# Nanobody swaps against a DksA C4-type domain protein

The target is a DksA C4-type domain-containing protein from Gammaproteobacteria.

Target sequence: MPRDITHKKSHHNAQGPRAMTDDELISEFTRLAERDGKTVLEVGVVTWGGAHSHSPELSWKAFRQWSRPPTNERLAAAQMKALETSRFFRVCRHCKERVNAGHMLDQEICQSCAEKELGVTF

Starting nanobody, numbered sequentially along the chain: QVQLQESGGGLVQPGGSLRLSCAASGSIASIPNVGWYRQAPGKQREPVAISIRGKPEYYAEPVKGRFTISRDNAQNKVYLQMNSLKPEDTAVYYCWLWDVVDGEESWGQGTQVTVSS

Predicted complex (target, then binder):
């Protein structure tokens, strides 16, 4: 039997290039912040720090803002739009999972698929 | 958008070596992903080597152990050292960078590498 890579661990942290549900991605990579008297939905893009950093970091980007706190419905809609925004998240062509843009090798393939021993990279 | 210009391609015999260079028109120090792709006649463009700041380099399986990517952030250049070249390495090679944080992708116009007896 060929090796099967569909059993990726599901963990909620910025360290792992693992399959995550939409709710897990929202929990890990979005946050509400208060900026200049407004409520701002920020989306984190994974980055790798300076030359000596071994830990990923999140670069938080403003995505939506409101003059007052949003309703739960408006917040959920904005969070779903963030998941559909390619600068923040992409769907890997190989494994079909949505991943943070910083976990992509390029715009098509995630880093995890590029590293697999199966030799399917591109 | 950063402009990219490749150089160093040419005709080489099997077993030979070439060093490709890519000059960027602006700073690449903050660009997380840089790399080289290639496109052989009748085939789709494919990644060859990708450097992500802070991580080990990625190499396509057919080139592992033979090709080495590097970058010089001070001179805003990306290199591909190609050793033990084979006829199947014949392709147009493209320099690539992707500012994943800003979502900006840049490609060079390509340089031809031909490996033939």
């Amino acid at each position: 039997m060929p090796r099967d890579i569909t059993h990726k661990k599901s963990h909620h942290n910025a360290q792992g290039p693992r399959a995550m549900t939409d709710d897990e991605l929202i929990s890990e990579f979005t946050r509400l912040a208060e900026r200049d008297g407004k409520t701002v939905l920020e989306v984190g893009v994974v980055t790798w720090g300076g030359a000596h950093s071994h830990s990923p970091e999140l670069s938080w980007k403003a995505f939506r803002q409101w003059s007052r706190p949003p309703t739960n419905e408006r917040l959920a809609a904005a969070q779903m739009k963030a998941l559909e925004t390619s600068r923040f998240f992409r769907v890997c062509r190989h494994c079909k999972e949505r991943v943070n843009a910083g976990h992509m090798l390029d715009q098509e393939i995630c880093q995890s698929c590029a590293e697999k021993e199966l030799g399917v990279t591109f | 958008q950063v402009q990219l210009q490749e150089s160093g391609g040419g005709l080489v015999q099997p077993g030979g070596s070439l060093r490709l260079s890519c000059a960027a028109s602006g700073s690449i120090a903050s660009i997380p992903n840089v790399g080289w792709y290639r496109q052989a006649p009748g085939k789709q463009r494919e990644p060859v080597a990708i450097s992500i700041r802070g991580k080990p380099e990625y190499y396509a399986e057919p080139v592992k152990g033979r090709f080495t990517i590097s970058r010089d952030n001070a001179q805003n250049k990306v290199y591909l050292q190609m050793n033990s070249l084979k006829p199947e390495d014949t392709a147009v090679y493209y320099c690539w960078l992707w500012d994943v944080v800003d979502g900006e992708e840049s490609w060079g116009q390509g340089t031809q590498v031909t490996v033939s007896s």

All structures and effects described here come from comparing computed models, and none has been measured.

## N33R

N33R, in the binder's CDR1, is predicted to diminish binding. Asn33 hydrogen-bonds to the backbone of target Leu105. Arginine keeps that bond and also reaches the backbone of Gly102 and Met104, so the contacts alone don't explain the drop. The starting design remains the incumbent.

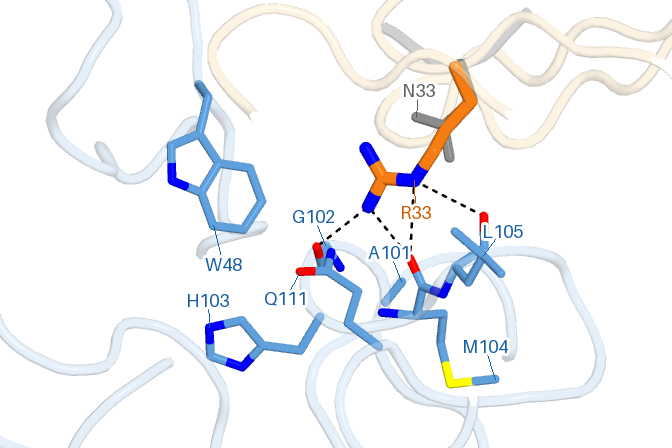
N33R near target Gly102, Met104 and Leu105, with the old side chain in gray, the new one in orange and target residues in blue. Here and below, any dashes link polar atoms that lie close in one sampled model; the description keeps to bonds found in a majority of the models.

## Y58K

With Y58K in CDR2, computed binding goes down sharply. Tyr58 rests on target Leu105 and Ala114, and the lysine variant cannot be placed reliably on the target. A flexible, charged chain is probably a poor substitute for a broad ring on this nonpolar patch.

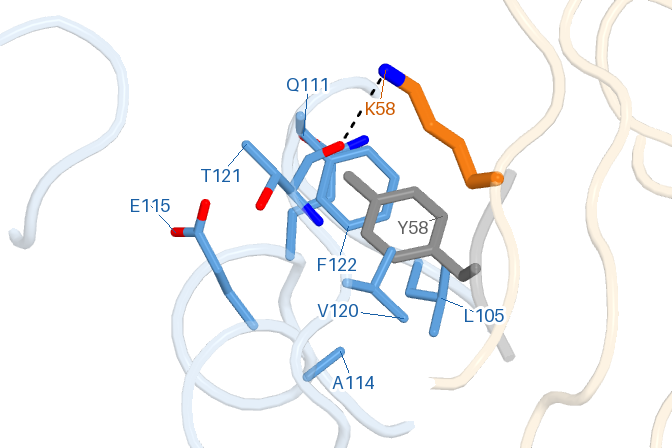
Y58K with target Leu105, Ala114 and Glu115.

## Y58S

Y58S is also predicted to bind far worse. Serine touches target Val120 but gives up Leu105 and Ala114. Binder Ile52 loses its packing on Leu105 and Gln111 too, and a new main-chain hydrogen bond from binder Glu61 to target Leu118 does not compensate. The tyrosine's bulk seems to help seat its neighbors.

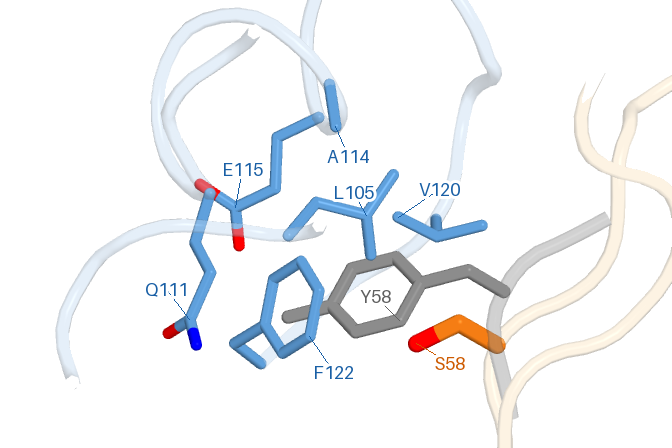
Y58S with target Leu105, Ala114 and Val120.

## W96F and D102S

Together, the CDR3 swaps W96F and D102S are computed to be highly unfavorable. In the incumbent, Trp96 packs against target Asp106, while Asp102 only grazes target Lys61. The variant has a smaller ring and one less negative charge, and yields no dependable complex. Either change could be responsible.

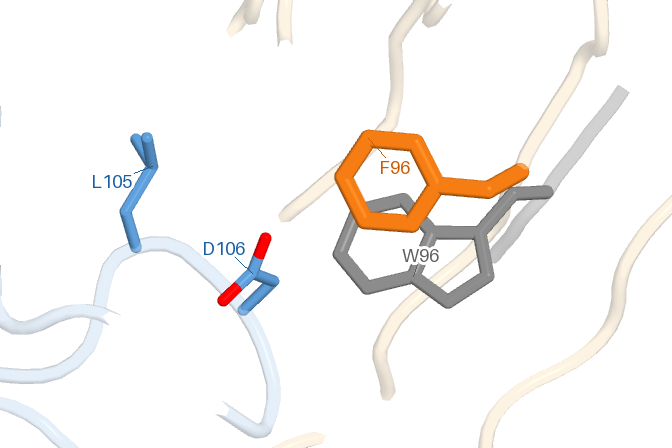
W96F with target Leu105 and Asp106.

## G54N

G54N, in CDR2, is predicted to be neutral. Gly54 just brushes target Trp48, and asparagine adds a hydrogen bond to the backbone of target Gly49. Such a bond may do little more than replace one to water. The incumbent keeps its glycine.

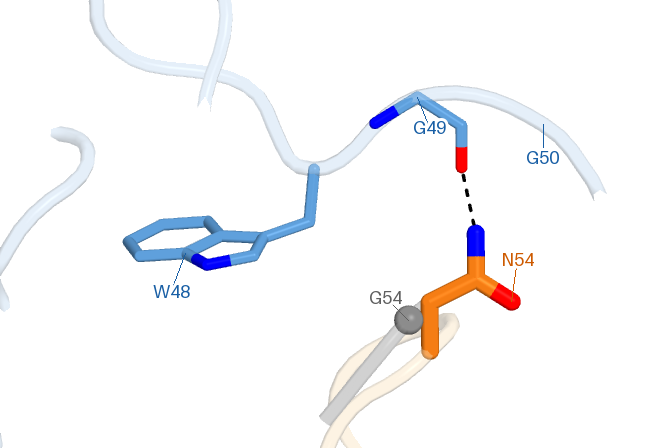
G54N beside target Trp48 and Gly49.

## G54E

G54E is predicted to be strongly deleterious. The glycine's light contact with target Trp48 gives way to a model with no trustworthy binding position. Since asparagine fits, simply having a side chain is not the problem, and the negative charge is a likelier cause.

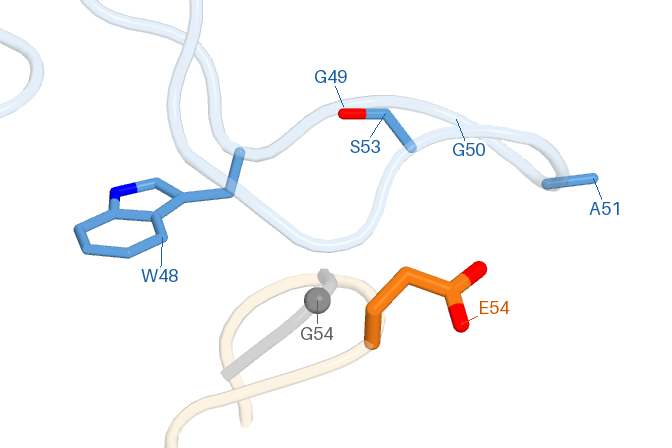
G54E beside target Trp48, Gly49 and Gly50.

## N33L and Y58R

Combining N33L with Y58R sends computed binding far down, and the variant's placement is uncertain. Leucine has no side-chain group to replace Asn33's bond to the target Leu105 backbone, and arginine removes the ring that covers Leu105 and Ala114. The result resembles Y58K, but the two swaps cannot be separated.

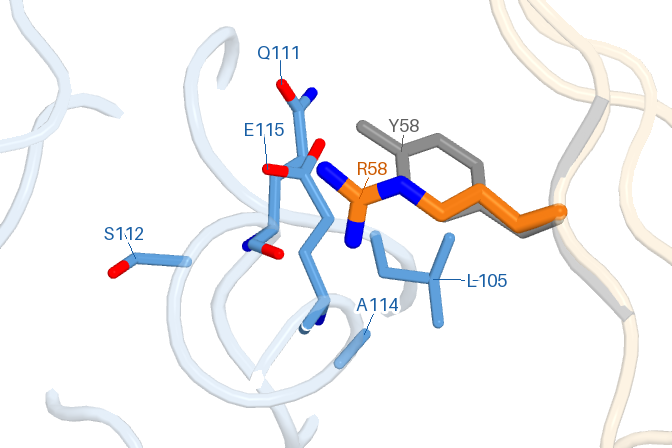
Y58R, laid onto the earlier design's pose, with target Leu105, Ala114 and Glu115.

## W98Y

W98Y, in CDR3, is predicted to bind worse. Trp98 lies across target Met104, Asp106 and Gln107. Tyrosine keeps these contacts and adds Leu105, but the whole nanobody shifts.

Binder Pro32, Asn33 and Arg53 pick up contacts, while framework Tyr37 loses its hydrogen bond to target Asp106 and binder Lys55 lets go of target Trp48 and Gln111. The larger indole probably holds an orientation that suits the rest of the interface.

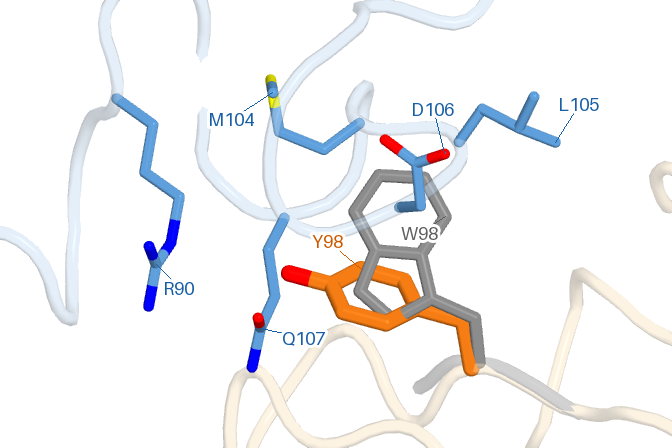
W98Y, with the old binder laid onto the new pose, beside target Met104, Asp106 and Gln107.

## V101D

V101D, in CDR3, is predicted to boost binding. Val101 only packs against Ser59, on a target strand. Aspartate hydrogen-bonds to that serine and forms a salt bridge with target Lys61, while its backbone bonds to Lys61 and Arg87. A carboxylate plausibly suits this polar, basic patch better than valine's methyl groups.

Farther away, binder Arg53 gains bonds to the backbone of target Gly50 and Ala51. This design becomes the incumbent.

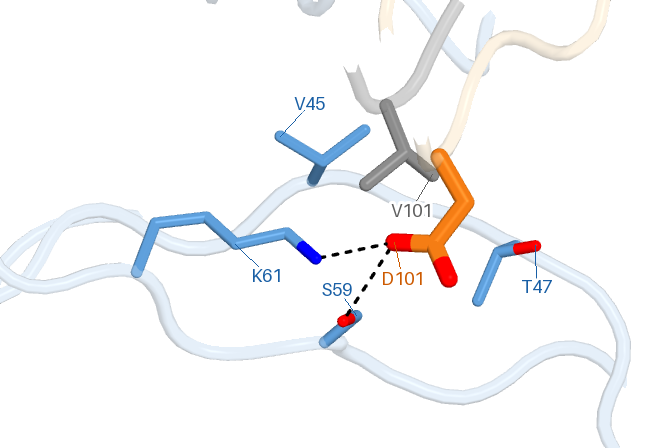
V101D with target Ser59 and Lys61.

## P56T and D101H

Pairing P56T with D101H is predicted to diminish binding severely, and no convincing complex emerges. Binder Pro56 packs on target Phe122, and threonine lacks its rigid ring. Histidine removes the charge that pairs Asp101 with target Lys61. That loss is a natural suspect, though the proline swap may matter as much.

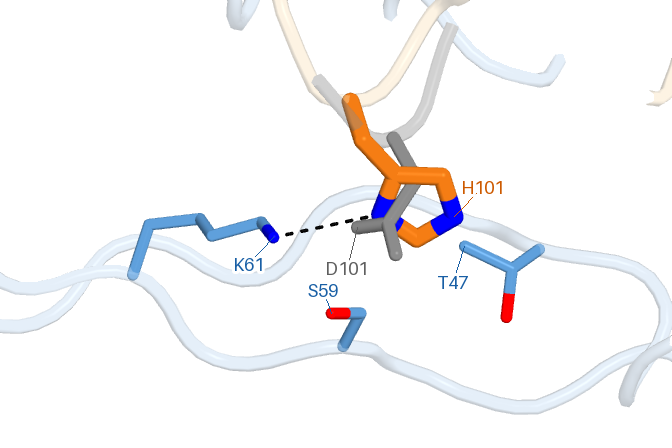
D101H with target Thr47, Ser59 and Lys61.

## Y58V and E105D

Y58V with E105D is computed to be unfavorable. Valine retains the tyrosine's contacts with target Leu105 and Leu118, and trades Ala114 for Phe122. At binder position 105, the shorter aspartate still packs on target Gln107, as the glutamate does.

CDR3 gains contacts with target Arg90 and Lys61, but binder Arg53 releases Gly50 and Ala51. The drop is milder than in the other position 58 designs, perhaps because valine is nonpolar, although the accompanying changes blur that comparison.

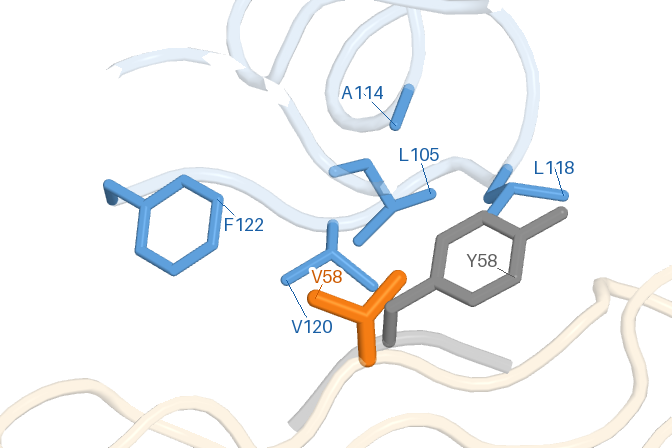
Y58V with target Leu105, Ala114, Leu118 and Phe122.

## P32D

With P32D in CDR1, computed binding goes up. Pro32 hardly meets target Thr47 and Trp48, whereas aspartate hydrogen-bonds to the Trp48 backbone. This probably gives CDR1 a firmer hold on that loop. Binder Arg53 loses its contacts with target Gly50 and Ala51, so those appear dispensable. The new incumbent carries P32D and V101D.

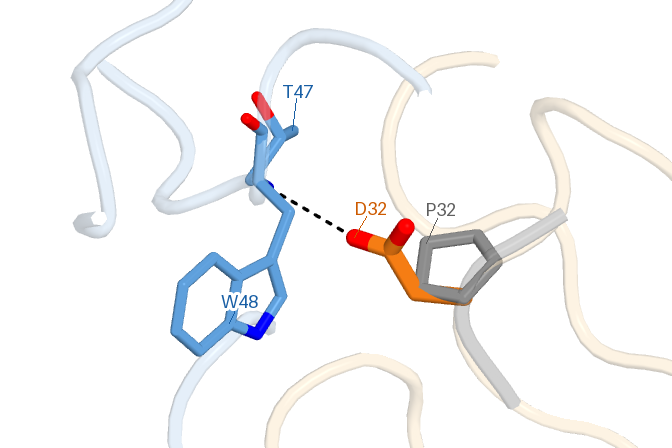
P32D with target Thr47 and Trp48.

## I52V and D102E

The combination of I52V and D102E is predicted to be beneficial. Both residues actually touch the target less. Ile52 packs on target Leu105 and Gln111, which valine only skims. Asp102 makes a main-chain hydrogen bond to target Arg87, whereas glutamate just grazes Arg87 and Lys61.

Elsewhere, binder Asp32 settles against target Trp48 and binder Ile50 against target Asp106, while binder Lys55 loses its bond to Gln111. A subtle reseating may explain the gain, but neither swap can claim it alone. Both pass into the incumbent.

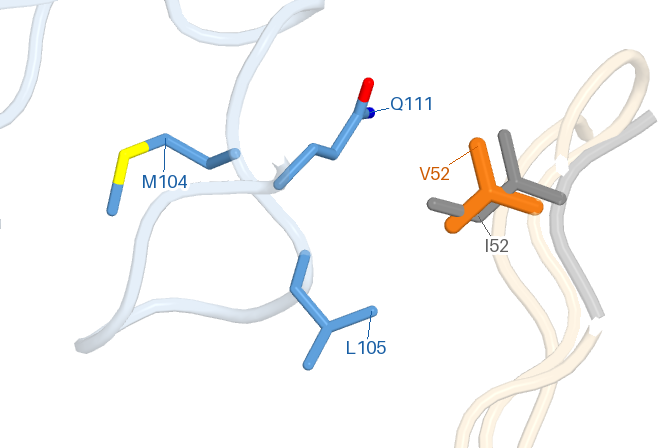
I52V with target Met104, Leu105 and Gln111.

## R53A and V100M

Adding R53A and V100M makes computed binding go down steeply. Binder Arg53 and Val100 form main-chain hydrogen bonds to target Trp48 and Arg87, respectively, and both bonds disappear. Alanine still packs on Trp48, and methionine extends valine's contact with target Ala101 to Gly102.

Binder Asp32 and Lys55 gain packing on target Thr47 and Trp48, but binder Ile50 leaves Asp106. The original side chains may help position their loops for backbone bonding, though the share of each is unknown.

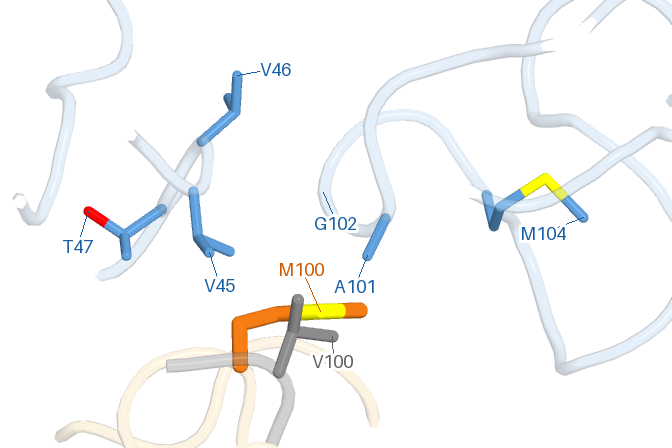
V100M with target Ala101, Gly102 and Met104.

## E105N

E105N, in CDR3, is predicted to be deleterious. Binder Glu105 packs against target Gln107 and hydrogen-bonds to it, while asparagine scarcely reaches it. The shorter side chain is a plausible cause, and losing the charge may contribute.

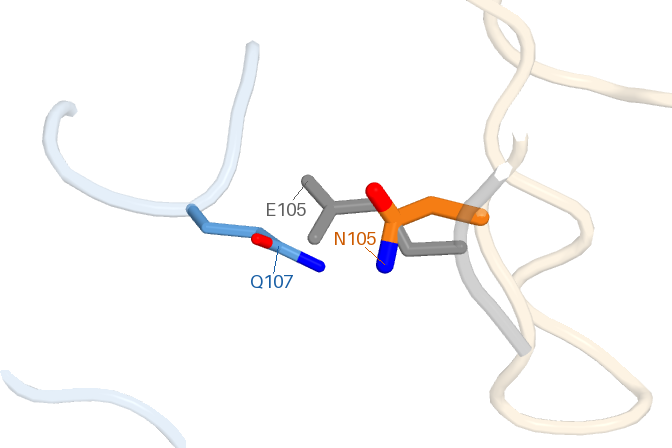
E105N with target Gln107.

## G54Y

G54Y leaves computed binding essentially unchanged. Tyrosine packs on target Trp48, which glycine barely reaches, and binder Lys55 gains packing on target Gln111. The extra contact brings no advantage, so the incumbent stands. Room for so large a ring supports the idea that glutamate's problem here is charge rather than size.

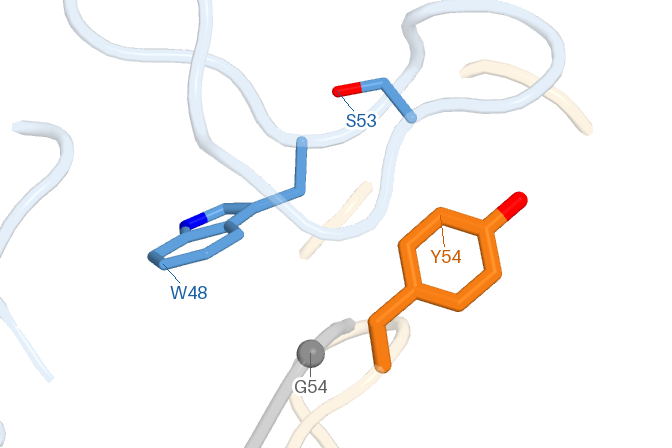
G54Y with target Trp48 and Ser53.

## V52T

V52T is predicted to bind worse. Threonine is close to valine in shape and brushes target Leu105 and Gln111 just as lightly. Yet binder Asp32 loses its hydrogen bond and packing with target Trp48, and binder Asn33 loses its bond to the Met104 backbone. Replacing a methyl with a hydroxyl seems to unsettle neighboring CDR1, which suggests a supporting role for a nonpolar residue at 52.

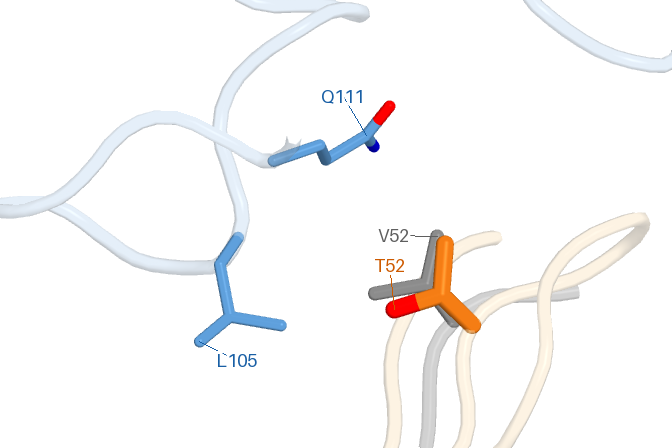
V52T with target Leu105 and Gln111.

## The best design

The best design carries P32D, I52V, V101D and D102E. It is predicted to bind far better than the starting nanobody, and its interface is modelled with confidence.

Its sequence: QVQLQESGGGLVQPGGSLRLSCAASGSIASIDNVGWYRQAPGKQREPVAISVRGKPEYYAEPVKGRFTISRDNAQNKVYLQMNSLKPEDTAVYYCWLWDVDEGEESWGQGTQVTVSS

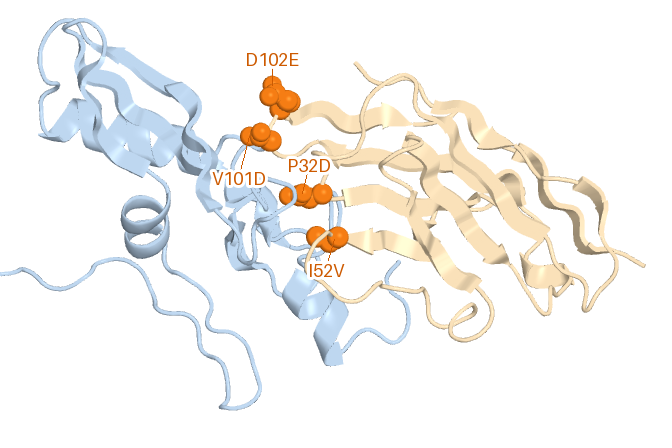
The whole final complex, with the target in pale blue, the binder in pale orange and the side chains that differ from the start as orange spheres.

## What this target wants from a binder

The predictions favor a binder that covers the target's loop from Met104 to Gln107. Binder Tyr58 and Ile50 pack on Leu105, Trp96 and Tyr37 engage Asp106, and Trp98 spans Met104, Asp106 and Gln107. Single swaps support keeping a large aromatic at 58 and tryptophan at 98. They also favor asparagine over arginine at 33, facing the loop's backbone, and glutamate over asparagine at 105, reaching Gln107.

On the flanks, the models reward well-placed aspartates: one at binder 101 for target Ser59 and Lys61, and one at 32 for the Trp48 backbone. Binder 52 does best with a branched nonpolar side chain. Binder Lys55 ends up in a salt bridge with target Glu115, though its value is untested. Pro56, Arg53, Trp96 and Val100 are sensible to keep, with evidence only from paired swaps.

The predictions argue against small polar or positively charged residues at 58, threonine at 52, and glutamate at the otherwise tolerant position 54. Extra contacts alone, as with Arg33, Asn54 or Tyr54, bring no predicted gain, so judge each swap also by what happens to the contacts around it.